Side-chain changes in a nanobody modelled against a DUF4258 protein

The target was a DUF4258 domain-containing protein from Eubacteriales.

Target sequence: MDPKIVIRRAAENEEYYFDLPHALEEADKDAITVYDVEEVMIKGKINQKNPSKNRYRLRYKDIQIVVELVNCEVNIITVMREDRRDNYGKNL

Starting nanobody, numbered sequentially rather than by an antibody scheme: QVQLQESGGGLVQAGGSLRLSCAASGSDISKFVMGWYRQAPGKQRELVAVIRRKQINYADSVKGRFTISRDNAKNTVYLQMDSLRPEDTAVYYCNAWDWYTDPERYWGQGTQVTVSS

No experiment stands behind the structures or binding outcomes described here; all were computed predictions.

1. The Arg52Val + Trp99His candidate was predicted to bind about as well as its parent, the starting nanobody, which was retained. In CDR2, valine kept arginine's contact with target Phe18. In CDR3, tryptophan had lain against target Phe18, Leu24, Ala27, Thr33 and Val34, whereas histidine packed only against Val34. The binder shifted, and new contacts, including a salt bridge from its Arg53 to target Glu38, may have compensated.

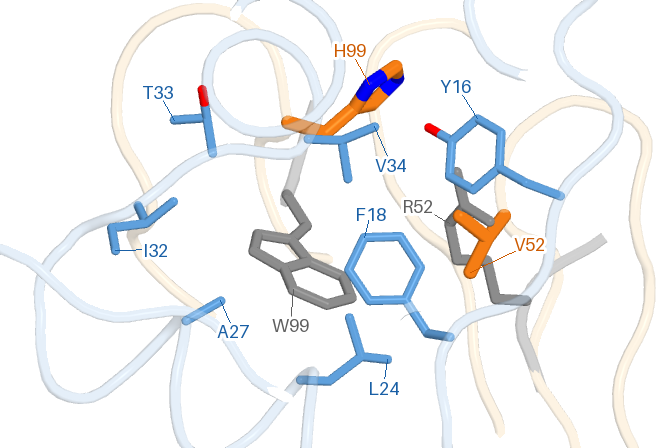
Arg52Val + Trp99His near target Phe18, Leu24 and Val34, with old side chains gray, new ones orange and target residues blue. In every panel, a dashed line is a polar contact in that particular model; the text goes by what most predictions agree on, which may be fewer bonds.

2. With Asn57Ser + Asp102Ser + Pro103Thr, the target was expected to be held more tightly, and this candidate became the parent. In CDR2, Ser57 preserved asparagine's packing and hydrogen bond at target Leu20. In CDR3, position 102 remained peripheral, Thr103 kept target Ala31 but released Thr33, and Tyr100 gained packing against target Glu38. These small differences did not clearly explain the gain.

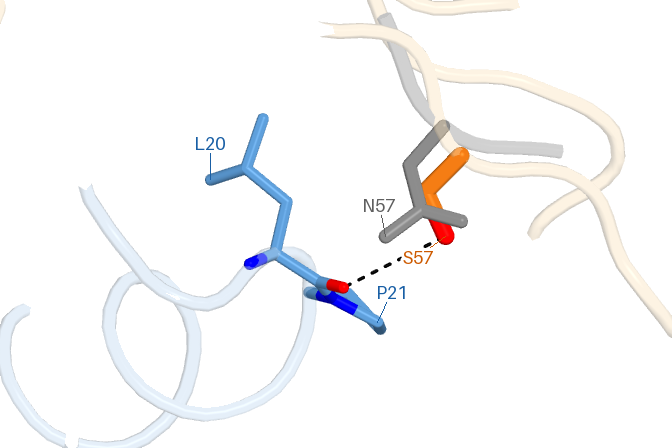
Asn57Ser beside target Leu20 and Pro21.

3. Arg52Gln + Trp97Phe + Thr101Ser yielded a looser binder in the prediction. Gln52 only grazed target Phe18, while Phe97 in CDR3 kept target Leu24 and Asp28 but lost Ala27. Position 101 stayed marginal. Binder Tyr100 also lost its hold on target Tyr35 and Glu38, so part of the cost may have been indirect.

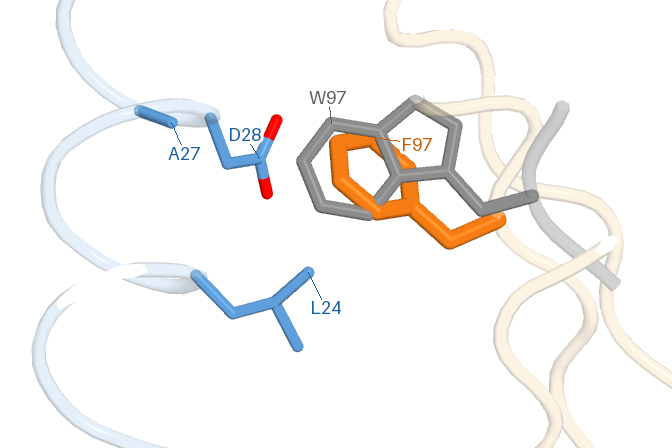
Trp97Phe beside target Leu24, Ala27 and Asp28.

4. The computed reading of Val33Leu + Arg53Trp + Trp99Tyr was a probable loss in affinity. Leu33 in CDR1 still met target Leu24, but Trp53 replaced the salt bridge to target Glu14 with simple packing. Tyr99 bonded to the target backbone yet packed only against Val34, suggesting that the smaller ring could not span the hydrophobic patch.

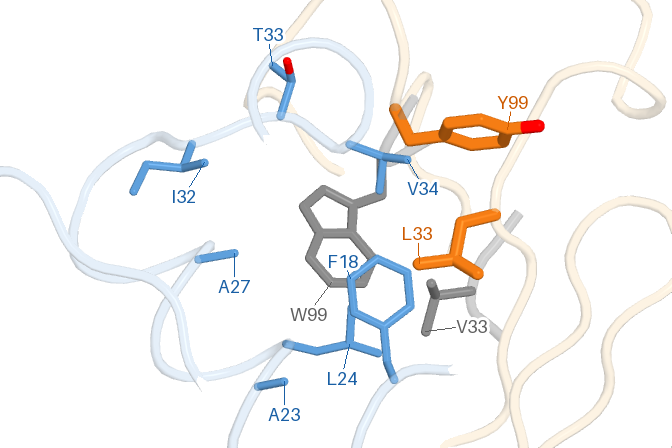
Val33Leu + Trp99Tyr with target Phe18, Leu24, Ala27 and Val34.

5. The Arg53Glu + Ser57Asp + Tyr100Ser candidate was predicted to bind far less tightly than the parent. It could not be placed reliably, leaving only the former contacts as a guide. Glu53 put a negative charge where arginine had paired with target Glu14, and Ser100 removed a ring from target Val34 and Glu38, both plausible liabilities. Asp57 added charge at a position that had faced hydrophobic target Leu20.

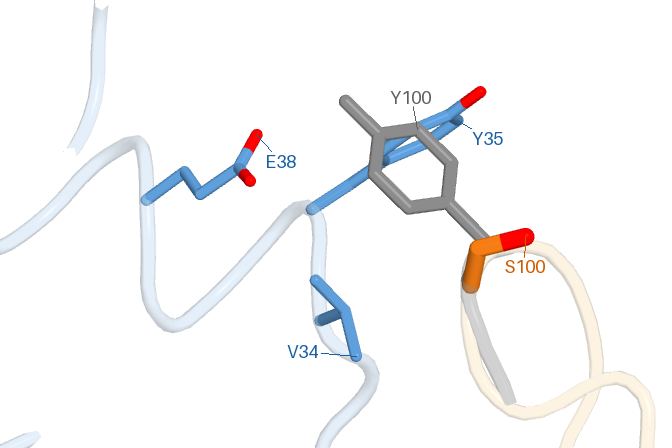
Tyr100Ser with target Val34, Tyr35 and Glu38.

6. With Trp97Glu + Trp99Pro + Ser102Gly, the target was expected to be held much more weakly. No dependable bound arrangement emerged. The tryptophans had together covered target Phe18, Leu24, Ala27 and Asp28, and losing that cover probably mattered more than altering peripheral Ser102. Proline also lacks an amide hydrogen and might have disturbed backbone pairing with target Val34.

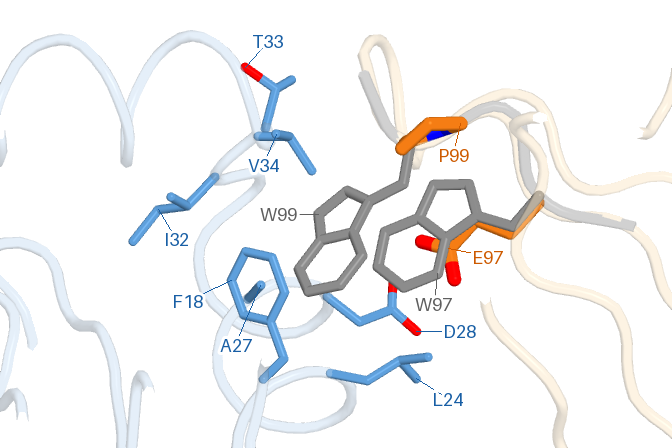
Trp97Glu + Trp99Pro overlaid on the parent's pose, with target Phe18, Leu24, Asp28 and Val34.

7. Arg52Phe + Ile56Thr yielded a much tighter predicted binder, which became the parent. Phe52 kept the contact with target Phe18 and also reached Val34, while position 56 made no lasting contact before or after. Neighbouring binder Arg53 gained packing and hydrogen bonds with target Tyr16. An aromatic ring joining these hydrophobic residues was the likeliest explanation, although neither change was tested alone.

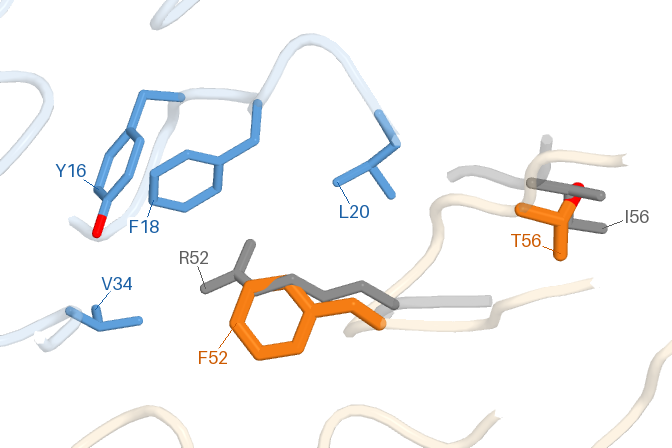
Arg52Phe + Ile56Thr with target Tyr16, Phe18 and Val34.

8. For Gln55Arg + Trp99Tyr + Tyr100Lys, the prediction pointed to a large loss in affinity. The candidate's placement was too uncertain to assign contacts. In the parent, Gln55 had bonded to the backbone of target Phe18, Trp99 had covered the hydrophobic patch, and Tyr100 had engaged target Glu14, Val34 and Tyr35. Disturbing CDR2 and CDR3 together presumably left too little support.

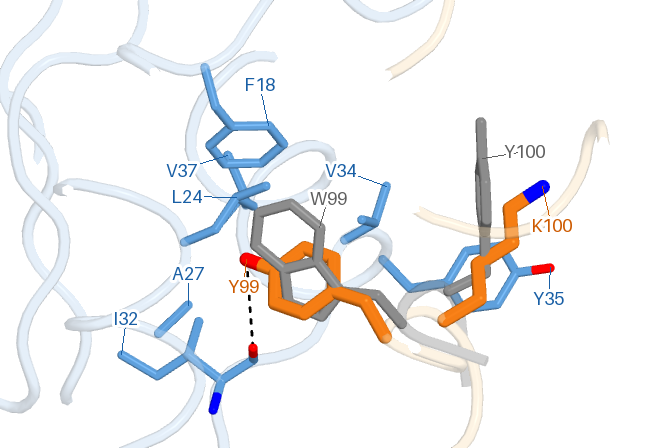
Trp99Tyr + Tyr100Lys with target Phe18, Leu24, Val34 and Tyr35.

9. The Val50Ile + Phe52Ser + Arg53Ser candidate was modelled as binding far less tightly than the parent. The larger Ile50 reached target Leu20 and Pro21, but neither serine maintained a contact. This apparently could not repay the loss of phenylalanine's packing and of arginine's salt bridges to target Glu14 and Glu38.

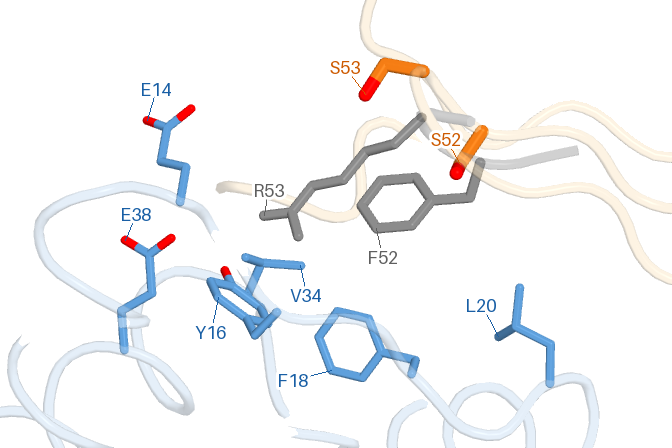
Phe52Ser + Arg53Ser with target Glu14, Phe18, Val34 and Glu38.

10. With Tyr100Gln + Ser102Gly + Arg105Glu, the predicted hold on the target was much weaker. Gln100 kept only the packing against target Val34, giving up Glu14, Thr33 and Tyr35, while Gly102 remained marginal. Charge reversal at CDR3 position 105 removed a salt bridge to target Asp28. Either loss could have contributed.

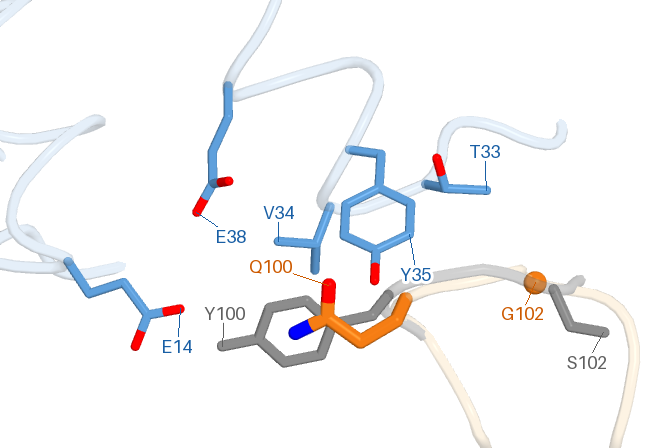
Tyr100Gln + Ser102Gly with target Glu14, Thr33, Val34 and Tyr35.

11. Trp99Gln + Tyr100Ala + Ser102Gly produced a far looser binder in the model, with a shifted pose. Gln99 held only target Val34, Ala100 made no persistent contact, and Gly102 merely brushed target Thr33. Removing the adjacent aromatic rings probably deprived CDR3 of most of its packing surface.

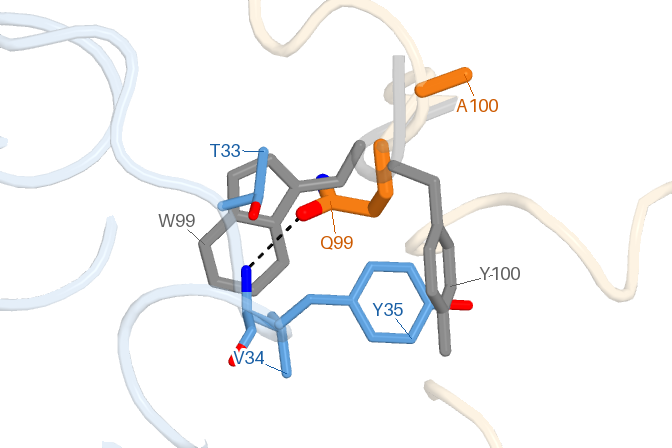
Trp99Gln + Tyr100Ala with target Thr33, Val34 and Tyr35, the parent overlaid on the new pose.

12. The computed reading of Arg53Glu + Trp97Met + Trp99Leu was a probable loss in affinity. Glu53 lost arginine's contacts, consistent with repulsion by target Glu14 and Glu38. Met97 retained only target Asp28, and Leu99 only target Val34, suggesting that smaller hydrophobic groups could not replace the broad indole rings. Binder Phe52 gained target Leu24, perhaps softening the loss.

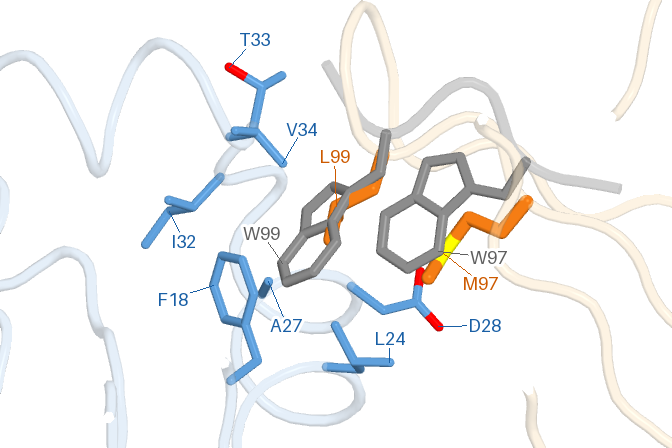
Trp97Met + Trp99Leu with target Leu24, Ala27, Asp28 and Val34.

13. The Val50Asp + Phe52Leu + Tyr100His candidate was predicted to bind far less tightly than the parent. Asp50 brought a charge near target Leu20, and Leu52 kept target Phe18 but exchanged Val34 for Leu24. His100 still lay against target Val34 and Tyr35 without tyrosine's hydrogen bonds, and binder Arg53 lost its salt bridge to target Glu14. The remaining packing seemed insufficient without these polar links.

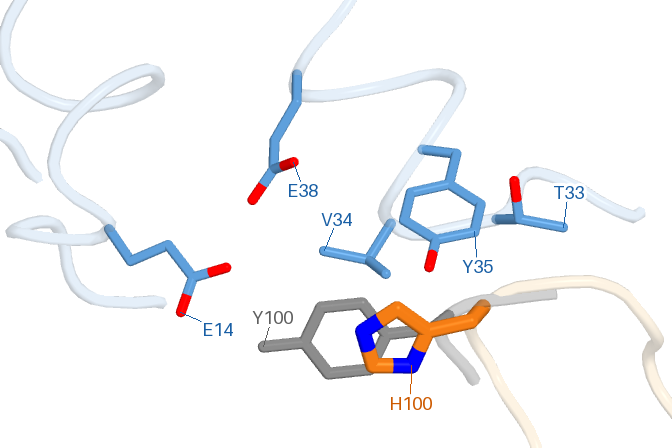
Tyr100His with target Glu14, Val34 and Tyr35.

14. With Lys31Arg + Trp97Tyr + Arg105His, the target was expected to be held more tightly, and this candidate became the parent. In CDR1, Arg31 formed a hydrogen bond to target Tyr35, where lysine had made no stable contact. Tyr97 only skimmed the surface tryptophan had covered, and His105 replaced the salt bridge to target Asp28 with a hydrogen bond. The Arg31 bond and new packing of binder Val50 against target Leu24 may have outweighed these reductions.

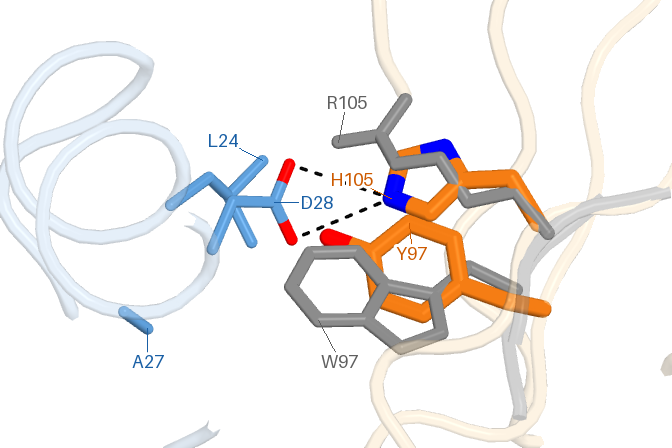
Trp97Tyr + Arg105His with target Leu24, Ala27 and Asp28.

15. Phe52Leu + Gln55Met yielded a far looser predicted binder. Leu52 kept target Phe18 but again missed Val34. Met55 lay against target Tyr17 and Phe18 but, lacking a side-chain amide, could not reproduce glutamine's hydrogen bond to the Phe18 backbone. The links from binder Arg31 to target Tyr35 and, by salt bridge, from binder Arg53 to target Glu14 also disappeared, possibly adding to the cost.

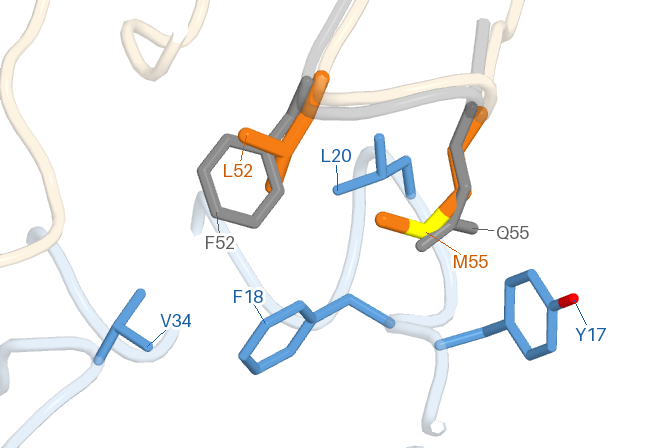
Phe52Leu + Gln55Met with target Tyr17, Phe18, Leu20 and Val34.

16. For Ser57Glu + Tyr100Ile + Ser102Asn, the prediction indicated a large loss in affinity. Glu57 still touched target Leu20 but lost serine's hydrogen bond to its backbone. Ile100 retained target Val34 and Tyr35 while losing Glu14 and Thr33, and Asn102 stayed peripheral. Once more, packing appeared unable to make up for lost hydrogen bonds.

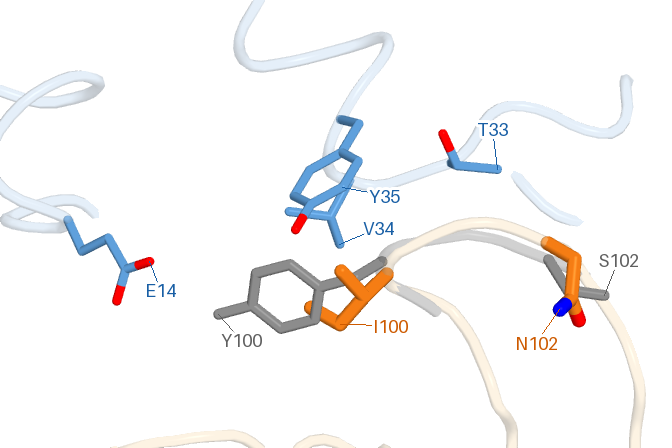
Tyr100Ile + Ser102Asn with target Glu14, Thr33, Val34 and Tyr35.

17. The Arg53Leu + Tyr100Ala + His105Tyr candidate was expected to bind far less tightly than the parent. Leu53 could form no salt bridges, Ala100 touched only target Tyr35, and Tyr105 lost the hydrogen bond to target Asp28. Binder Arg31 took over the pairing with target Glu14 and Glu38, but this apparently did not compensate.

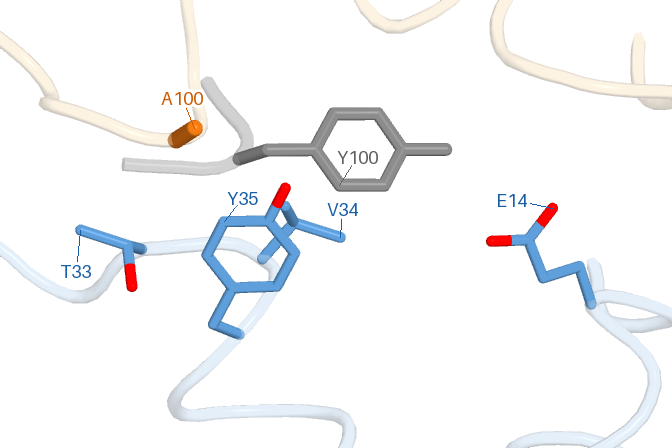
Tyr100Ala with target Glu14, Thr33, Val34 and Tyr35.

The best design was candidate 14, predicted to bind far more tightly than the starting nanobody. It carried Lys31Arg + Arg52Phe + Ile56Thr + Asn57Ser + Trp97Tyr + Asp102Ser + Pro103Thr + Arg105His.

Final sequence: QVQLQESGGGLVQAGGSLRLSCAASGSDISRFVMGWYRQAPGKQRELVAVIFRKQTSYADSVKGRFTISRDNAKNTVYLQMDSLRPEDTAVYYCNAYDWYTSTEHYWGQGTQVTVSS

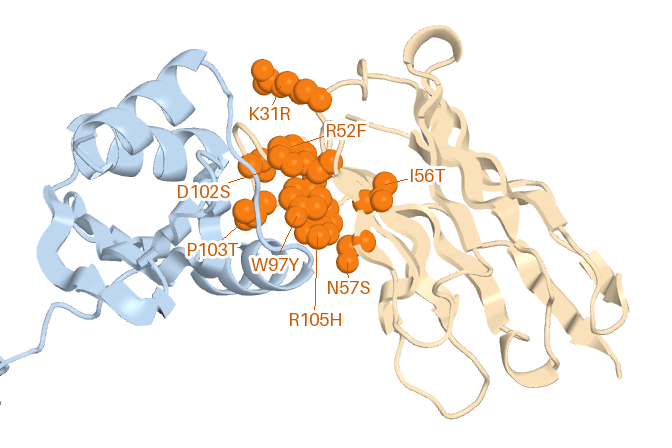
The final complex, with the target pale blue, the binder pale orange and side chains differing from the start as orange spheres.

Because changes always came in groups, preferences at individual positions remained inferences. The predictions favored an aromatic core on the binder: Phe52 against target Phe18 and Val34, Trp99 across the patch extending to target Leu24 and Ala27, and Tyr100 combining packing at target Val34 and Tyr35 with a hydrogen bond to Glu14. Every candidate that replaced Tyr100 fared far worse, and replacing Trp99 was tolerated only in the histidine candidate, whose pose shifted.

Around this core, the predictions favored a positive Arg53 facing target Glu14 and Glu38, and neutral polar side chains, Gln55 and Ser57, bonding to the target backbone at Phe18 and Leu20. Binder Arg31 and His105 supplied further hydrogen bonds, and position 97 accommodated tryptophan or tyrosine. The predictions generally disfavored shrinking the aromatic core, removing the charge at binder position 53, or placing acidic residues at binder positions 50, 53, 57, 97 and 105, which faced hydrophobic or already acidic parts of the target.